# Interface edits in a minibinder against GMP synthase

A tyrosine near the end of a target helix lies at the center of this binding site, within reach of two binder helices. The target is the ATP-PPase domain of glutamine-hydrolyzing GMP synthase from Blochmanniella floridana, and the binder is an 80-residue helical miniprotein. All structures and binding effects described here are computed, and none has been tested experimentally.

Target sequence: WKPVYIVKNIIKTIKKVVGQDRVVLAFSGGIDSLVTALLLKYAINHEQFVCVFVNNGLLCCNEINRISNFCKKYQDLNIIHLSEEKRFLSALTGVIDPEEKRKIIGKIFVEIFQAQISQLKNIKWLAQGTIYSDVIESGMSCASANIIKSHHNVGGFPSSVNIQLLEPIKDLFKDEVRNIGLYLGLPLNVVNQ

Starting binder: QNPISGAALAQFDEAAKDPKAYGAHVREQQRAVVKNLPGVEERWDAAWERYKETGSDEDDDRLLDLLLEGFERNLERRQQ

This is the structural model for those sequences.
Amino acid sequence: WKPVYIVKNIIKTIKKVVGQDRVVLAFSGGIDSLVTALLLKYAINHEQFVCVFVNNGLLCCNEINRISNFCKKYQDLNIIHLSEEKRFLSALTGVIDPEEKRKIIGKIFVEIFQAQISQLKNIKWLAQGTIYSDVIESGMSCASANIIKSHHNVGGFPSSVNIQLLEPIKDLFKDEVRNIGLYLGLPLNVVNQ
Amino acid sequence: QNPISGAALAQFDEAAKDPKAYGAHVREQQRAVVKNLPGVEERWDAAWERYKETGSDEDDDRLLDLLLEGFERNLERRQQ
Repeated sequence: WKPVYIVKNIIKTIKKVVGQDRVVLAFSGGIDSLVTALLLKYAINHEQFVCVFVNNGLLCCNEINRISNFCKKYQDLNIIHLSEEKRFLSALTGVIDPEEKRKIIGKIFVEIFQAQISQLKNIKWLAQGTIYSDVIESGMSCASANIIKSHHNVGGFPSSVNIQLLEPIKDLFKDEVRNIGLYLGLPLNVVNQ
Repeated sequence: QNPISGAALAQFDEAAKDPKAYGAHVREQQRAVVKNLPGVEERWDAAWERYKETGSDEDDDRLLDLLLEGFERNLERRQQ
């Protein structure tokens, strides 16, 4: 197993699929999204994609520091930071059931991304760091599918562009993503999280 | 780093109006990976000159191979 062949194929696929199109990356700050951002960085021009990070107030200090350090190292990336802590806190107040919490969090993410995509011109791709374990669990693409379906709703927003899902690492296991992260230059302490 | 959403959105949309002005940035990012790697940097620069002449998929693929060699060489340095 060699990262070089996997990375080559992913970069070539991104270049072929995206061409000159514009991309929004759902950027969680987890290792999968960091690796996805770097693969996009080396596959397409930085004018073609923007990373959208939503701070939901549920991240610990180590996670926030990791994201901050990444942004400092890769200043050429277009990363939009949305501070939505109060919105998530208000919606989760009094909610005890973990399943209900996940549903509320997912709904708010859909609303935020719908708004962002509608404000950007000619977005054709929603990119996400989906990995193989996420695909097997089902429902992982549910939030992304709801964003895409809502964007195609002609009565809601003035966009005429069909949005498609881009999942460059969906065939990879977590350990493969970590090894690719090292290969692309992420430090060991970042990839072992 | 400029995380301010309003300004970043305006810059991103401005770039969409003139994609040729920004079209070479991915090559600059790729070259930065091989910078100061003896043997790799020189071959990358030579392959880039050929690609500028030919525009061929084959020459583009050669640049990608050198980028990947750059990642491998940089990883070896970090693990020593």

In the starting model, that tyrosine, target Tyr42, meets Val26, Gln30 and Val33 of binder helix 2 and Phe71 of helix 4. Helix 4 also lays Leu64 and Leu68 against the target's N-terminal helix, while its aspartates pair with target lysines. On binder helix 1, Phe12 covers a patch that includes target Phe49, Val50, Leu120 and Ile123. Each variant is compared with its parent, the best design up to that point.

1. V26F is expected to help. In helix 2, valine contacts target Tyr42 and Ile44, whereas phenylalanine also reaches Ala43 and Asn45. Binder Leu67 gains contact with Tyr42 as well. The larger ring probably covers the end of this target helix more completely, and the variant becomes the parent.

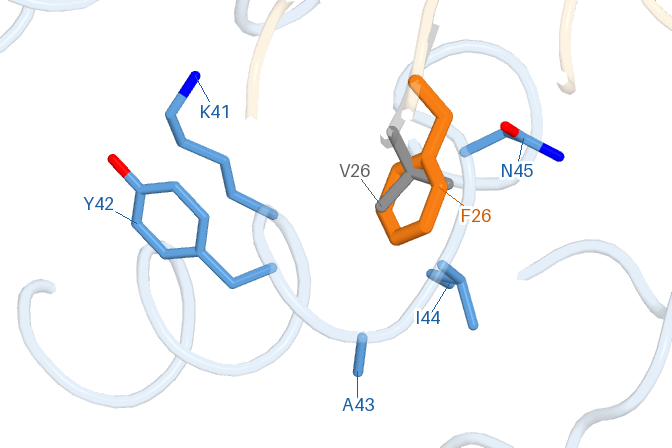
V26F is shown with the old side chain in gray, the new one in orange, and target Lys41, Tyr42, Ala43, Ile44 and Asn45 in blue. In every panel, a dashed line is a polar contact in that particular model; the text follows the consensus of the predictions, so the two can differ.

2. F12Q+H25Q gives a slight predicted gain. Gln12 gives up the phenylalanine's broad packing and its backbone hydrogen bond to target Arg22, and finds no lasting partner. In helix 2, His25 rests against target His46, while Gln25 only grazes Glu47. These losses do not explain the gain, and neither edit can be credited alone. Both are carried forward.

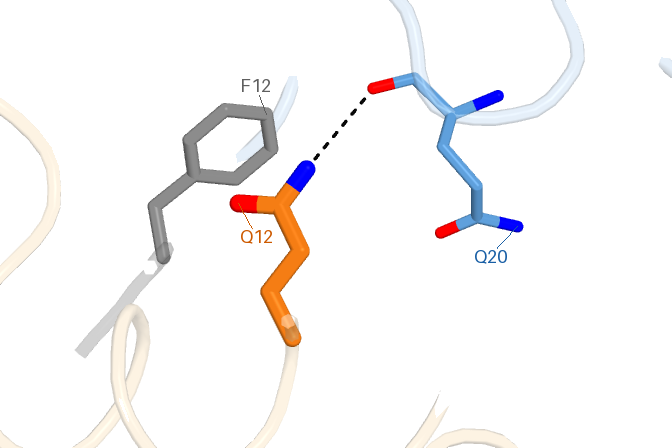
F12Q is shown near target Gln20, with the old binder superimposed on the new pose.

3. E72M leaves predicted binding about the same. Glutamate and methionine alike only brush target Tyr183 from helix 4, suggesting that the more hydrophobic side chain finds little to bury. The binder shifts, gaining N-terminal contacts but losing the salt bridge from its Asp61 to target Lys8. The parent is retained.

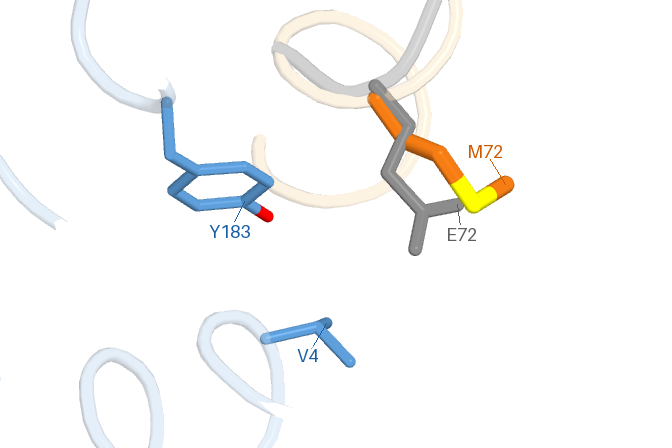
E72M is shown with target Val4 and Tyr183.

4. Q12L+Q25H+V33A+W48L is a poorer predicted binder. Leu12 gains packing against target Glu47 and Gln48, and His25 makes only glancing contacts. Ala33 largely loses the valine's contact with target Tyr42, while position 48, in helix 3, stays off the interface. Reduced cover of Tyr42 or altered packing within the binder could be responsible, but the edits are not separated. None is kept.

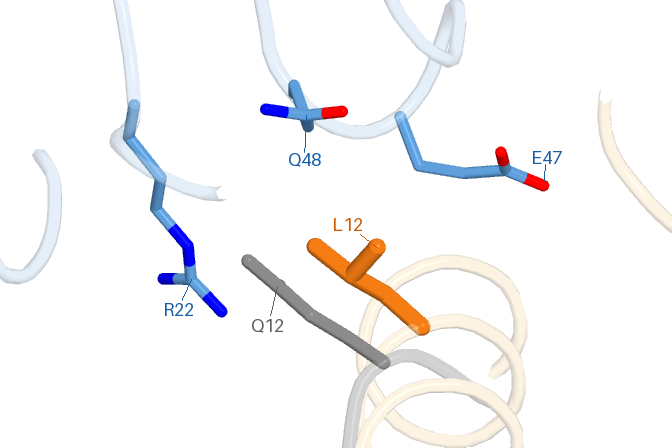
Q12L is shown with target Arg22, Glu47 and Gln48, with the old binder overlaid on the new pose.

5. R78Y is predicted to be roughly neutral. The helix 4 arginine hydrogen-bonds to the backbone of target Leu182, whereas tyrosine merely skims Leu182 and Leu188. The bond may be dispensable, or new contacts from the binder's N-terminus to target His81 and Gln119 may offset its loss. Arg78 stays.

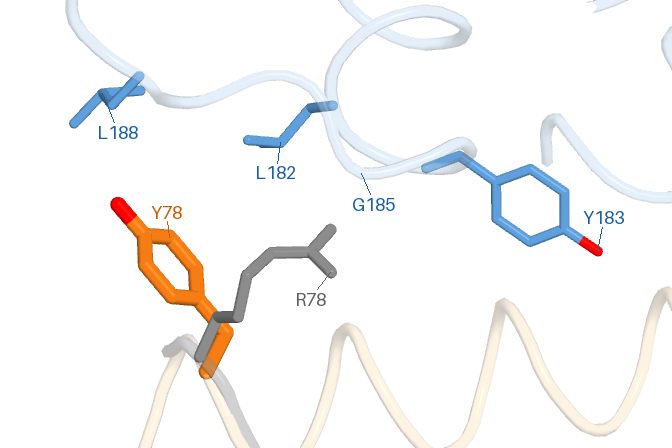
R78Y is shown with target Leu182, Tyr183, Gly185 and Leu188.

6. F26W+F71Y+E72V+R78H produces a large predicted loss. In the parent, binder Phe26 and Phe71 both contact target Tyr42, Glu72 grazes Tyr183, and Arg78 bonds to the Leu182 backbone. The variant cannot be placed reliably on the target, so its contacts are unknown. Extra bulk or polarity around Tyr42 is a plausible cause, though no single edit can be blamed. The parent stands.

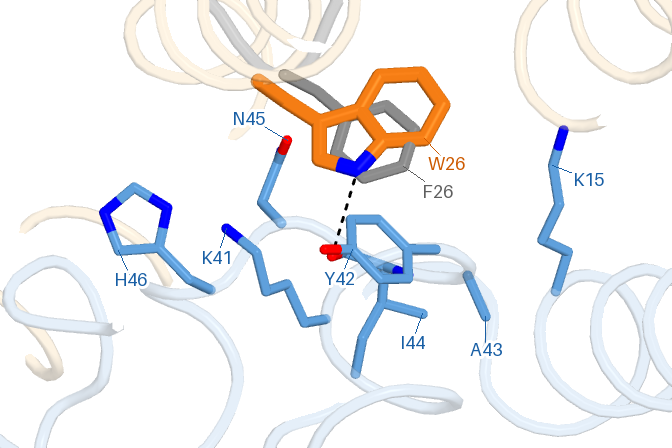
F26W is shown with target Lys15 and the segment from Lys41 to His46.

7. Y22F+F71L makes little difference to predicted binding. In helix 2, Tyr22 contacts target Asn45, and Phe22 adds Gln20, Gln48 and a backbone hydrogen bond to Asn45. The smaller Leu71 keeps target Tyr42 and Tyr183 but loses Leu184, and binder Leu75 loses its packing nearby. Gains on helix 2 may balance losses on helix 4. The variant is not adopted.

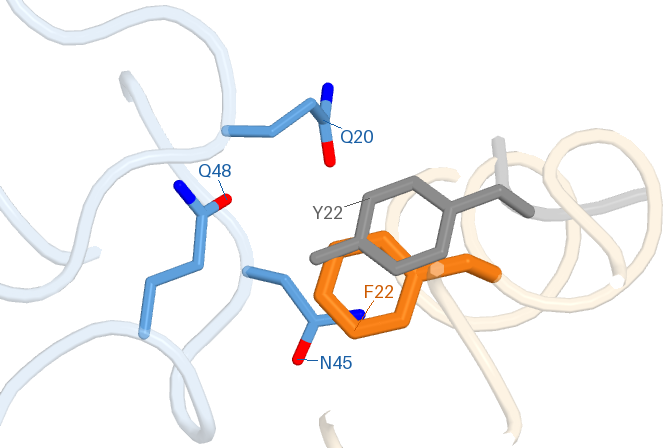
Y22F is shown with target Gln20, Asn45 and Gln48.

8. With Q25H+F26Y, predicted binding is weaker. His25 replaces a marginal contact with packing along target Asn45 to Glu47 and a hydrogen bond to Glu47. Tyr26 gains a backbone hydrogen bond to target Asn45 but loses Tyr42 and Ala43, and binder Leu67 also leaves Tyr42. In this background, poorer packing on Tyr42 may outweigh the new polar contacts. The parent is unchanged.

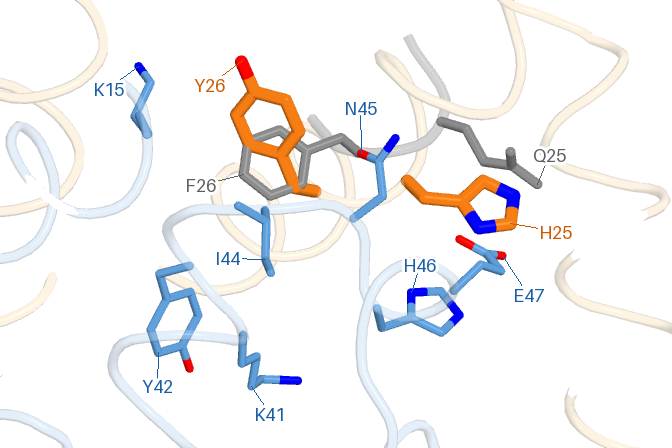
Q25H+F26Y is shown with target Lys15, Tyr42, Ile44, Asn45, His46 and Glu47.

9. I4W has no clear effect on predicted binding. Ile4, in the binder's N-terminal loop, has no persistent partner. In a shifted pose, tryptophan covers much of the patch once occupied by binder Phe12, including target Phe49, Val50, Leu120 and Ile123, and bonds to the Glu47 backbone. As variant 2 also suggests, filling this patch seems to offer little net benefit. Ile4 is retained.

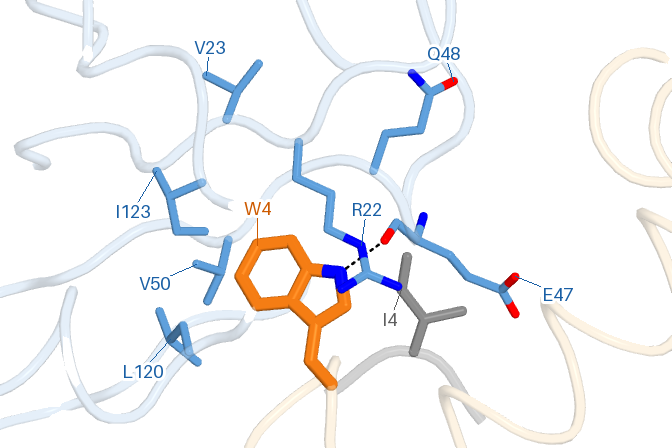
I4W is shown with target Arg22, Glu47, Gln48, Val50, Leu120 and Ile123.

10. Q12L+Y22F+Q25H+R27W is predicted to stabilize the complex. Leu12, unlike glutamine, lies against target Asn45, Glu47 and Gln48. Position 22 moves from target Asn45 to Gln20 and Gln48, while His25 contacts Asn45 and hydrogen-bonds to Glu47. In helix 2, Arg27 holds a positive charge near target Lys15; neutral Trp27 touches that lysine only lightly. The pose shifts, bringing binder Phe26 against Lys15, while the salt bridge from binder Asp60 to that lysine is lost. Relief of charge repulsion is a plausible contributor, since the other edits appear without a gain in earlier combinations, but R27W is never tested alone. All four edits pass into the new parent.

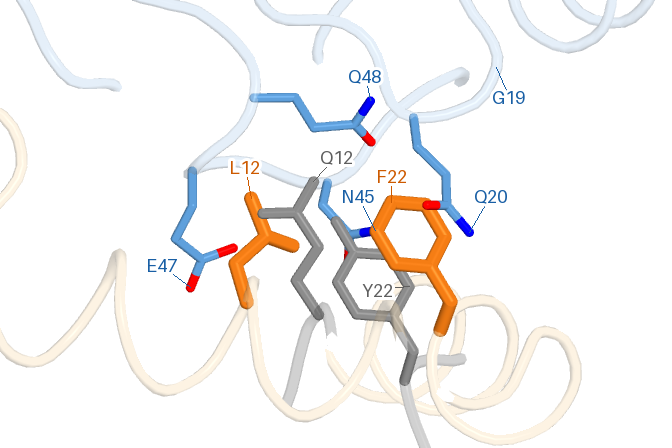
Q12L+Y22F is shown with target Gly19, Gln20, Asn45, Glu47 and Gln48.

11. A16N is expected neither to help nor to hurt. The longer side chain in helix 1 turns a faint contact with target Gln20 into closer packing. Other contacts come and go, including a loss between binder Leu67 and target Tyr42, and the changes may cancel. Ala16 stays.

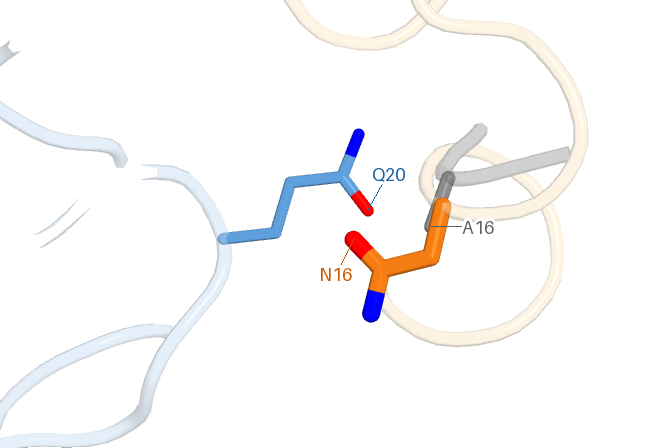
A16N is shown with target Gln20.

12. L67Y is predicted to destabilize the complex. Both side chains reach target Tyr42 from helix 4, but with tyrosine present, binder Gln30 and Val33 no longer pack there. Binder Phe22 also loses target Gln48. The bulkier ring probably crowds helix 2 away from Tyr42, and the edit is dropped.

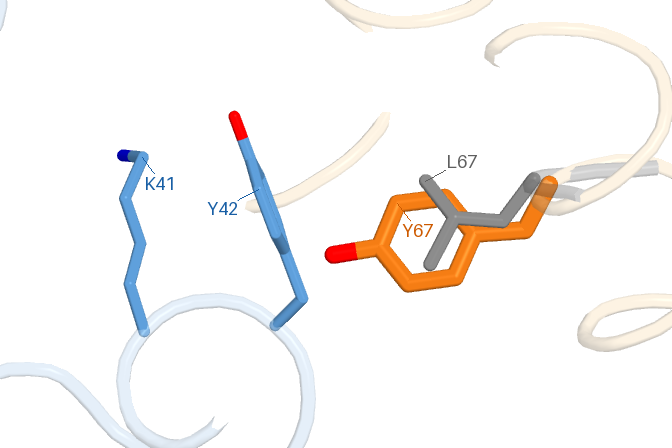
L67Y is shown with target Lys41 and Tyr42.

13. P3T+A16V+F26Y+D60E is about as good a predicted binder as the parent. In the N-terminal loop, Thr3 loses the proline's packing against target Ile80. Val16 settles against target Gln20, and Glu60 in helix 4 just reaches Lys15. Tyr26 keeps most of the phenylalanine's packing, including target Tyr42, and hydrogen-bonds to that residue's backbone. The contrast with variant 8 suggests that tyrosine is tolerated when this packing survives. The edits are not carried forward.

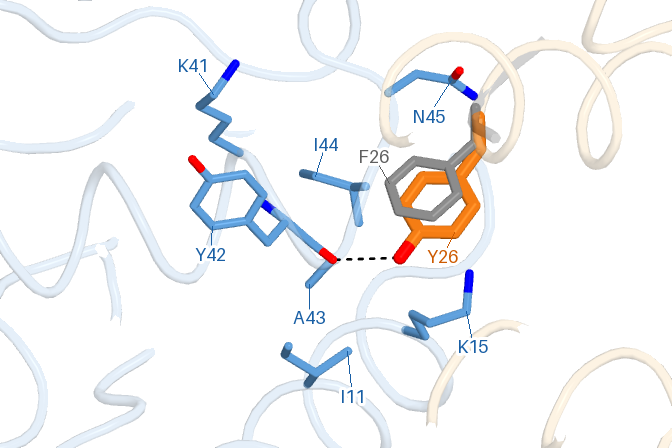
F26Y is shown with target Ile11, Lys15 and the segment from Lys41 to Asn45.

14. L12F+D18N+F26V+E72A is expected to hurt. In a shifted pose, Phe12 regains its original broad patch, but Val26 retains only target Ala43 and Ile44, losing Lys15, Tyr42 and Asn45. Ala72 makes less contact with target Tyr183 than glutamate does, and loop position 18 remains off the interface. Given variant 1, the smaller residue at 26 is the likeliest cause, though the other edits may contribute. The variant is set aside.

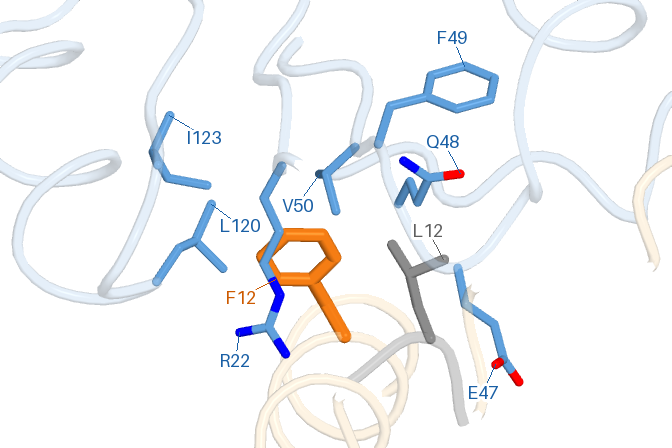
L12F is shown with target Arg22, Glu47 to Val50, Leu120 and Ile123, with the old binder superimposed on the new pose.

Variant 10 is the best design overall, with far stronger predicted binding than the start. Its net change is F12L+Y22F+V26F+R27W, since position 25 returns to histidine.

Final binder: QNPISGAALAQLDEAAKDPKAFGAHFWEQQRAVVKNLPGVEERWDAAWERYKETGSDEDDDRLLDLLLEGFERNLERRQQ

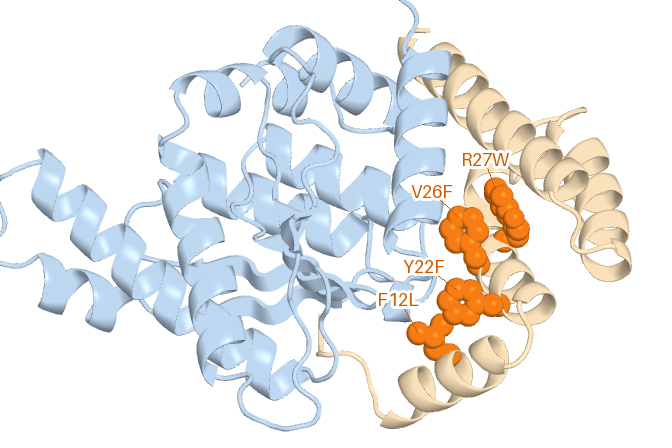
The whole final complex is shown with the target in pale blue, the binder in pale orange, and side chains that differ from the start as orange spheres.

The predictions favor a binder that packs closely around target Tyr42. Phenylalanine at binder position 26 has the most direct support, with Gln30, Val33, Leu67 and Phe71 completing the enclosure. On helix 4, Leu64 and Leu68 supply hydrophobic contact with the target's N-terminal helix, and Asp61 and Asp65 complement its lysines, although these positions are never varied. Along the target surface formed by Gln20, Asn45, Glu47 and Gln48, the favored combination is nonpolar Leu12 and Phe22 with hydrogen-bonding His25, accompanied by an uncharged residue at binder position 27 near target Lys15.

The models argue against valine at binder position 26 and tyrosine at 67. Less certainly, they disfavor shrinking Val33, enlarging Phe26 and Phe71 together, or placing positive charge beside target Lys15. A large aromatic residue on the target patch around Val50 and Leu120 makes broad contact without evident predicted benefit, so the fit around Tyr42 appears to matter more than added contact there.